Mutating a minibinder against a Burkholderiaceae phospholipid-binding protein

Our target was a phospholipid-binding protein from Burkholderiaceae, or possibly one domain of it: MLFIASAAAVLPTSHGVAAESTFTVSNMDLAPGKTIGRDLLFDQSECKGGNHSPQISWRGAPANTRSFAVTIFDPDAPGRGWWHWAVAGIPAGTDGLPNNASASGALRKMGAVEARNDWDTDGYGGPCPPAGKPHRYVVTVYALGSNDLRLRQGTPALMFEHEIRTAAIASAEFTFTYGR

The starting minibinder was this: NKKAIKKQVKKEVKKLRKMFADSVKDSVKQKAYFGKFVTAQDVLAPKGEGFEYGIEDQTEAREEKLMAAQ

A model of the two together, with the target as the first chain:
Amino acid sequence: MLFIASAAAVLPTSHGVAAESTFTVSNMDLAPGKTIGRDLLFDQSECKGGNHSPQISWRGAPANTRSFAVTIFDPDAPGRGWWHWAVAGIPAGTDGLPNNASASGALRKMGAVEARNDWDTDGYGGPCPPAGKPHRYVVTVYALGSNDLRLRQGTPALMFEHEIRTAAIASAEFTFTYGR
Amino acid sequence: NKKAIKKQVKKEVKKLRKMFADSVKDSVKQKAYFGKFVTAQDVLAPKGEGFEYGIEDQTEAREEKLMAAQ
Repeated sequence: MLFIASAAAVLPTSHGVAAESTFTVSNMDLAPGKTIGRDLLFDQSECKGGNHSPQISWRGAPANTRSFAVTIFDPDAPGRGWWHWAVAGIPAGTDGLPNNASASGALRKMGAVEARNDWDTDGYGGPCPPAGKPHRYVVTVYALGSNDLRLRQGTPALMFEHEIRTAAIASAEFTFTYGR
Repeated sequence: NKKAIKKQVKKEVKKLRKMFADSVKDSVKQKAYFGKFVTAQDVLAPKGEGFEYGIEDQTEAREEKLMAAQ
């Protein structure tokens, strides 16, 4: 009769499971059901937003992470999509970015660099889709196996993304939507 | 050897240039979609010094990496 309980057993050693799902990314202001604030929106179009880059939190990066990168991408734009933000050179010990990190100087202070976004401005350029169908905005944090991508402030976001993906050892993402 | 490294790097850089050229083809319709004005310069030439400096940096980085691996 006893068989079972000792299932203590059942403890899978966590090695395999943990490795596959531990790196996560979140933002409490962009959680499902939240209203997207004007501060997030692009400031040079009819949306007349504040252009504040979002706060981003992450945890559980692989131990061999040498740097982090962050991108925000709209896959619903025509063509190959629209790059709103690409950041590289975030130090390995970092677990998040503050609100408005792009414009506040926080990224430069930590040694990070930012691409020219598809609005043709440097750093973060927020959402401003045409009136109609909401767009998806995919926020991705990459854990990189290198801290030497040789990326320069203001080069195109496509080049940033290419080098980031080549060096990535893990990634985590969330998506928010916005329409008007 | 050094000659082979430069040939490999040139090939990799050509892929980066093609990827960028393909994205430029999207740029006209994307800018129209977002209500931005599109100029002839936007169509005919890569954007600014940023792209070319980026290509130069990536060329050097790849050459340095392959040289160090020799």

Every structure and binding outcome here came from a model, and none was measured.

The first candidate combined D22L and I55V, which were predicted to hinder binding severely. In the starting binder, the backbone of D22 had hydrogen-bonded to target R80, and I55 had rested against target M159. The mutant could not be placed on the target with confidence, so we can't say which mutation did the damage. The starting design stayed.

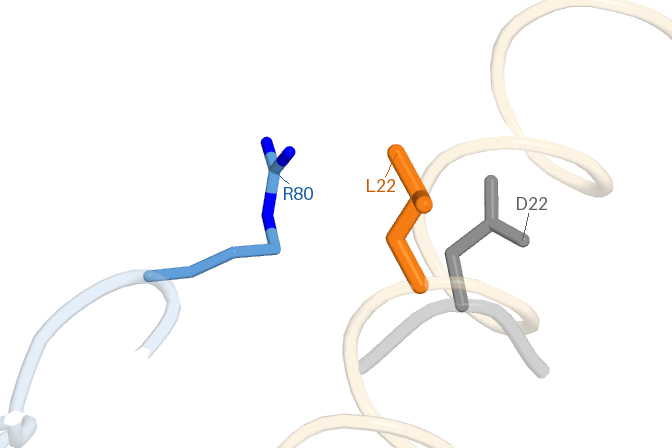
Binder mutation D22L beside target R80, with the old side chain in gray, the new one in orange and the target in blue. These views use one predicted model apiece and draw its polar contacts as dashes; a bond that most other predictions lack is treated as absent in the text.

Against the starting design, K31W, F37N and Q58Y together likely won on predicted binding. In the binder's first helix, position 31 traded a salt bridge with target D120 for packing against target W82 and W119. In the second helix, position 58 gave up hydrogen bonds to the target backbone at L149 and R150, and lay against target H162 as well as E163. Binder loop position 37 made no lasting contact either way. Aromatic packing may have outweighed the lost polar contacts, though no single mutation can take the credit. This became the best design so far.

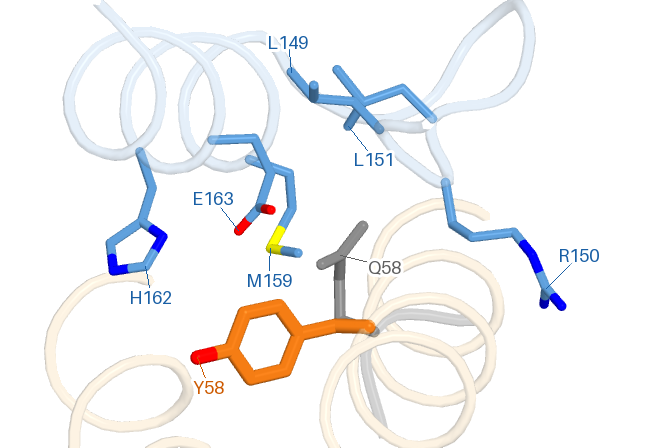
Binder mutation Q58Y among target L149, R150, L151, M159, H162 and E163.

Owing to the next mutations, F34M, E56P and Y58Q, the modelled complex weakened drastically, leaving no reliable structure. Binder F34, in the first helix, had nestled among target A77, W82, W119 and P130, and Y58 had met target H162 and E163. Binder E56 had no steady partner, but proline tends to disrupt a helix. Any of the three could have hurt, and all were dropped.

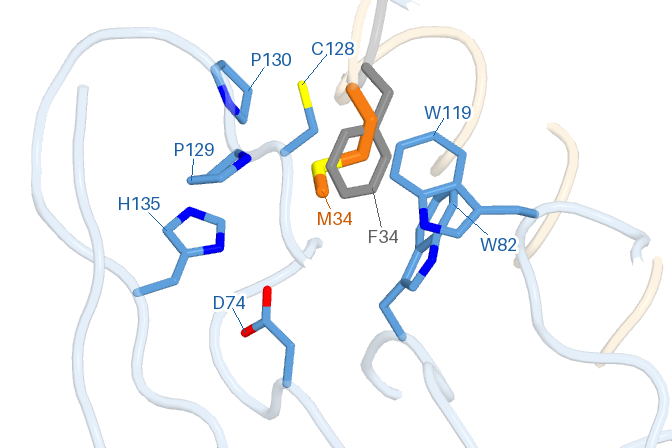
Binder mutation F34M with target residues including W82, W119, P130 and H135.

Introduced alone into the binder's first helix, S23W was a setback for predicted binding. Serine had only grazed target R80 and L158, while tryptophan pressed against both. Elsewhere, however, binder F51 lost contact with target P156, so perhaps the bulky ring disturbed the neighboring fit. Serine stayed.

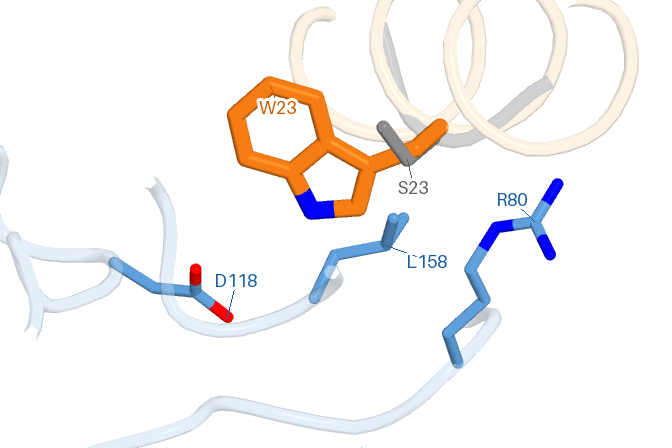
Binder mutation S23W near target R80, D118 and L158.

The computed consequence of G54F, in the second helix, was stronger binding. Glycine, having no side chain, had scarcely reached target T155 and M159. Phenylalanine packed against both, and against target L151 and E163 too. A few contacts disappeared elsewhere, including binder L16 with target M159 and binder F51 with target P156, but filling vacant space with a hydrophobic ring was apparently worth more. G54F joined the best design so far.

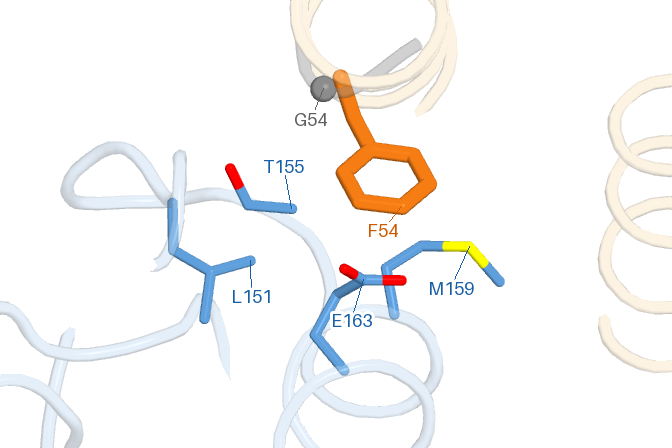
Binder mutation G54F with target L151, T155, M159 and E163.

The Q30D candidate showed essentially unchanged binding in the model. From the first helix, glutamine had hydrogen-bonded to the target backbone at P78 and G81 and leaned on target P78 and W82. Aspartate kept the W82 contact and bonded to the backbone of target G79 instead, while binder D26 lost its bond to the backbone of target R80. One polar arrangement seemed about as good as the other, and the mutation was not kept.

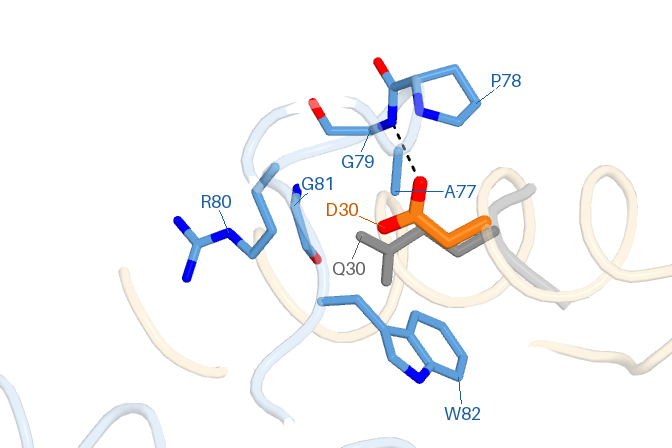
Binder mutation Q30D beside the target stretch from A77 to W82.

For this binder, S23W together with Q30N was predicted to be roughly binding-neutral. Asparagine preserved glutamine's contacts. Tryptophan now lay against target D118 and L158, and binder K47 gained contacts with target R116 and the N117 backbone. Remember that S23W alone had hurt. Either Q30N or the now-present G54F might have offset that, but we can't separate the two. The best design so far was unchanged.

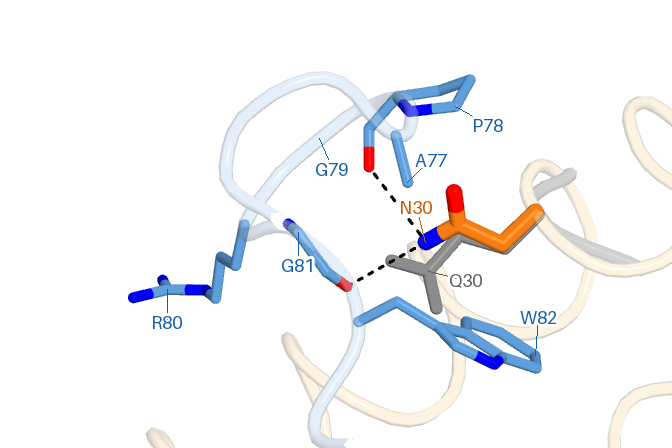
Binder mutation Q30N with target residues including P78, G81 and W82.

Against the best design so far, D22Y with F34V likely lost on predicted binding. Binder D22 had by now formed a salt bridge with target R80, which the uncharged tyrosine merely brushed. Valine at position 34 still reached target W82 and P130 but not A77 or W119, and binder W31 came away from W82. Both the lost charge pair and the thinner packing were plausible costs, and the pair was discarded.

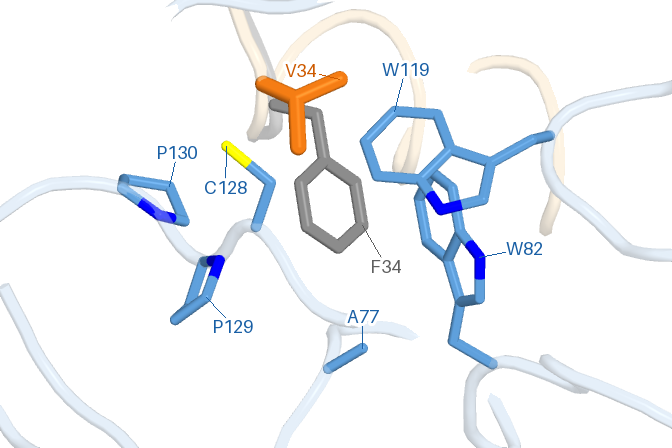
Binder mutation F34V among target A77, W82, W119 and P130.

Owing to S23R and F34K, the complex was predicted to weaken sharply, and no trustworthy bound arrangement emerged. Lysine put a charge where the binder's phenylalanine had met a largely nonpolar patch. Arginine replaced a serine close to target R80, where like charges could repel. Those explanations are inferences from the earlier structure, and neither mutation went forward.

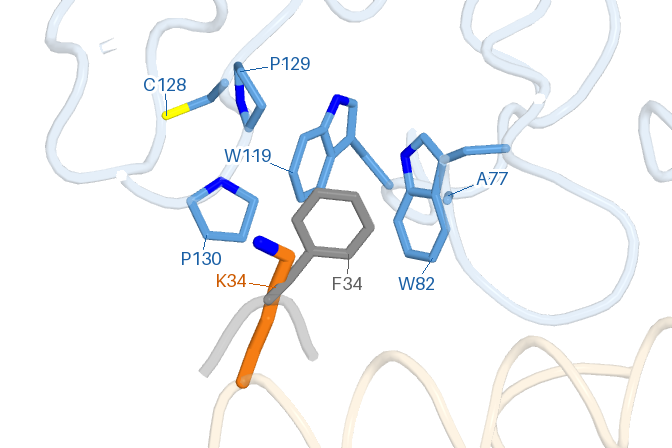
Binder mutation F34K, laid onto the earlier design's pose, with target A77, W82, W119 and P130.

Introduced together, F34M, P46M and F54M were a major setback for modelled binding. Binder position 34 lost target A77, and position 54 lost target L151 and E163. At position 46, in the second helix, methionine kept proline's contact with target D120 and added a hydrogen bond from its own backbone to target R116. Methionine is hydrophobic, but its flexible chain probably made a poor substitute for the two broad rings. This candidate was set aside.

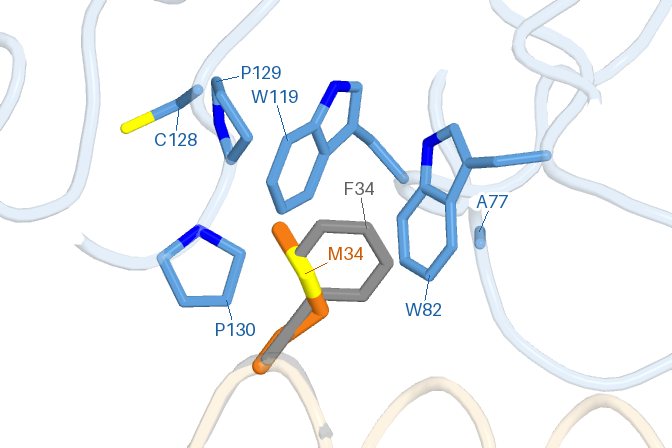
Binder mutation F34M near target A77, W82, W119 and P130.

The predicted consequence of F51N alone was greatly weakened binding. From the second helix, phenylalanine had packed against target M159, whereas asparagine hardly reached it or target P156. Binder K47 also lost its salt bridge to target D120. Although binder F20 picked up a contact with M159, that patch seemed to need the larger, nonpolar side chain at position 51, and F51 stayed.

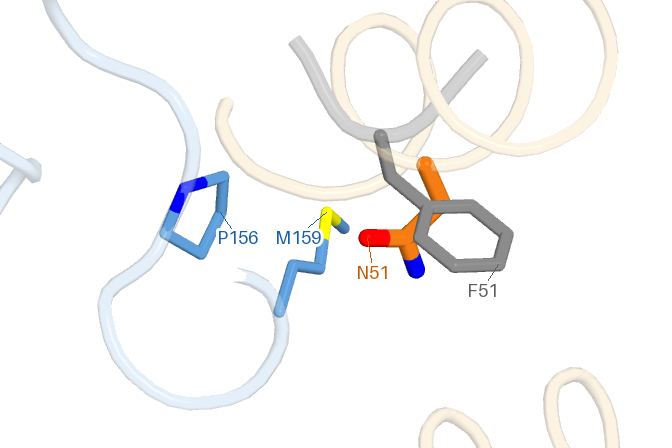
Binder mutation F51N beside target P156 and M159.

The candidate with D26T and Y58N showed far poorer computed binding, with no dependable placement on the target. Binder D26, in the first helix, had touched target G79 and held target R80 through packing, a salt bridge and a hydrogen bond to its backbone. Threonine could not supply the charge, and asparagine removed the ring that had rested on target E163. Either loss could have mattered, and neither mutation was retained.

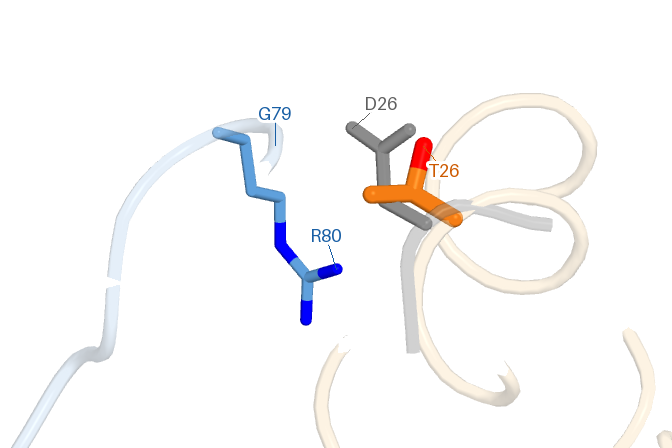
Binder mutation D26T beside target G79 and R80.

For this binder, F34V with A61E was expected to hinder binding. Once again, valine fell short of target A77 and W119. In the second helix, glutamate kept alanine's contact with target R150 but brought a negative charge close to target D148 and E163. Repulsion may therefore have added to the packing loss. The best design so far stood.

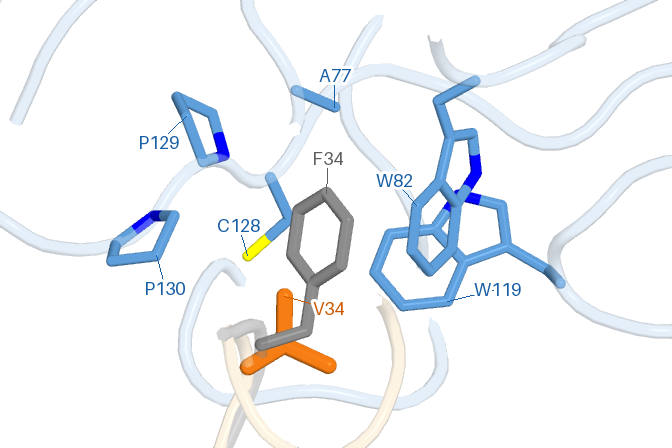
Binder mutation F34V with target A77, W82, W119 and C128 through P130.

Against that same design, L16D, F20S and F51Y likely lost on predicted binding by a wide margin. In the binder's first helix, L16 had rested on target H162, and F20 had skimmed target P156, L158 and M159. Making both polar may have spoiled a hydrophobic face, while tyrosine added a hydroxyl to the ring beside target M159. Without a reliable structure, the cause remained open, and all three were dropped.

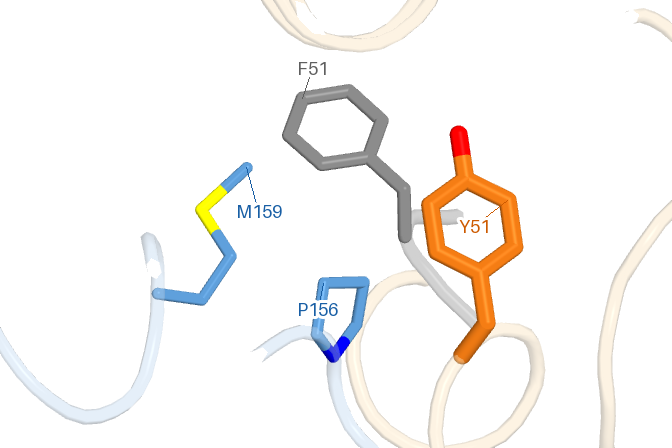
Binder mutation F51Y near target P156 and M159.

Owing to Q30N and P46S, the modelled complex strengthened. Binder N30 kept the hydrogen bonds to the target backbone at P78 and G81, along with the packing against target P78 and W82. Where proline had simply touched target D120, serine also hydrogen-bonded to it and to target R116, reaching the latter through both side chain and backbone. Binder K47 gained a salt bridge with target D118, and its charge no longer crowded R116. This polar network could explain the gain, although Q30N may have contributed. Both were kept.

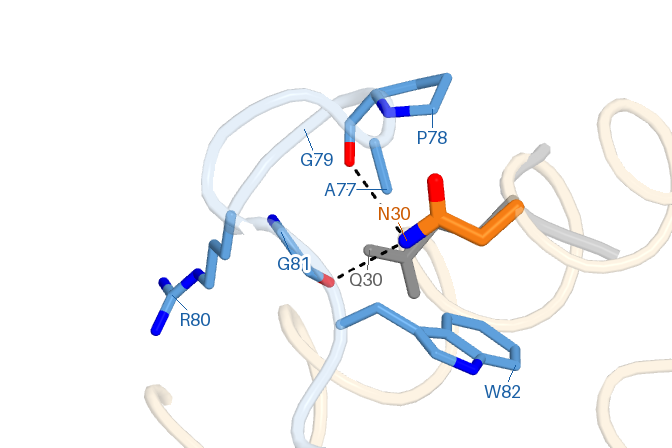
Binder mutation Q30N alongside target residues A77 through W82.

That candidate was the best overall. It carried Q30N, K31W, F37N, P46S, G54F and Q58Y, and was predicted to bind far better than the start, through a confidently modelled interface.

Here is its sequence: NKKAIKKQVKKEVKKLRKMFADSVKDSVKNWAYFGKNVTAQDVLASKGEGFEYFIEDYTEAREEKLMAAQ

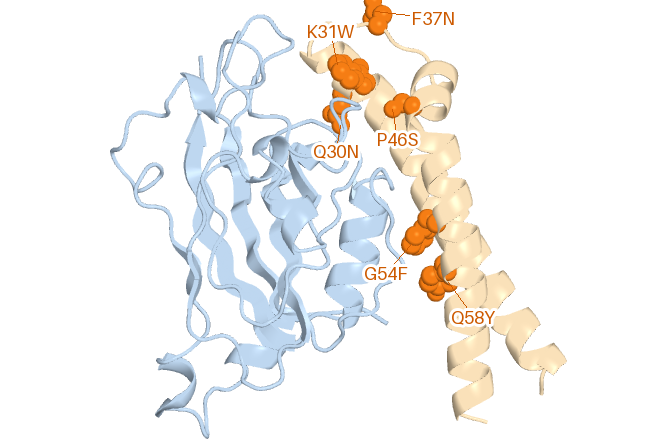
The whole final complex, with the target in pale blue, the binder in pale orange and side chains that differ from the start as orange spheres.

So what did this target want from a binder? The predictions favored aromatic side chains on two patches. Binder F34 and W31 covered target W82 and W119, while binder F51 and F54 met target M159, with binder Y58 on nearby target E163. Single mutations supported F51 and F54. Binder F34 was never changed alone, but every candidate that replaced it fared worse.

Around those patches, the favored design placed matching polar groups. Binder D22 and D26 paired with target R80, and the untested binder D57, E60 and E64 paired with target R152 or R150. Binder position 30 tolerated several side chains able to hydrogen-bond to the target backbone, and a small hydroxyl side chain at binder position 46 appeared to suit target R116 and D120.

The predictions argued against a small polar residue at binder position 51, and gave no reason to enlarge position 23. More tentatively, since these mutations came in groups, they discouraged shrinking or charging position 34, making positions 16 and 20 polar, removing the acids facing target R80, adding an acid at position 61, and putting proline at position 56 within the second helix.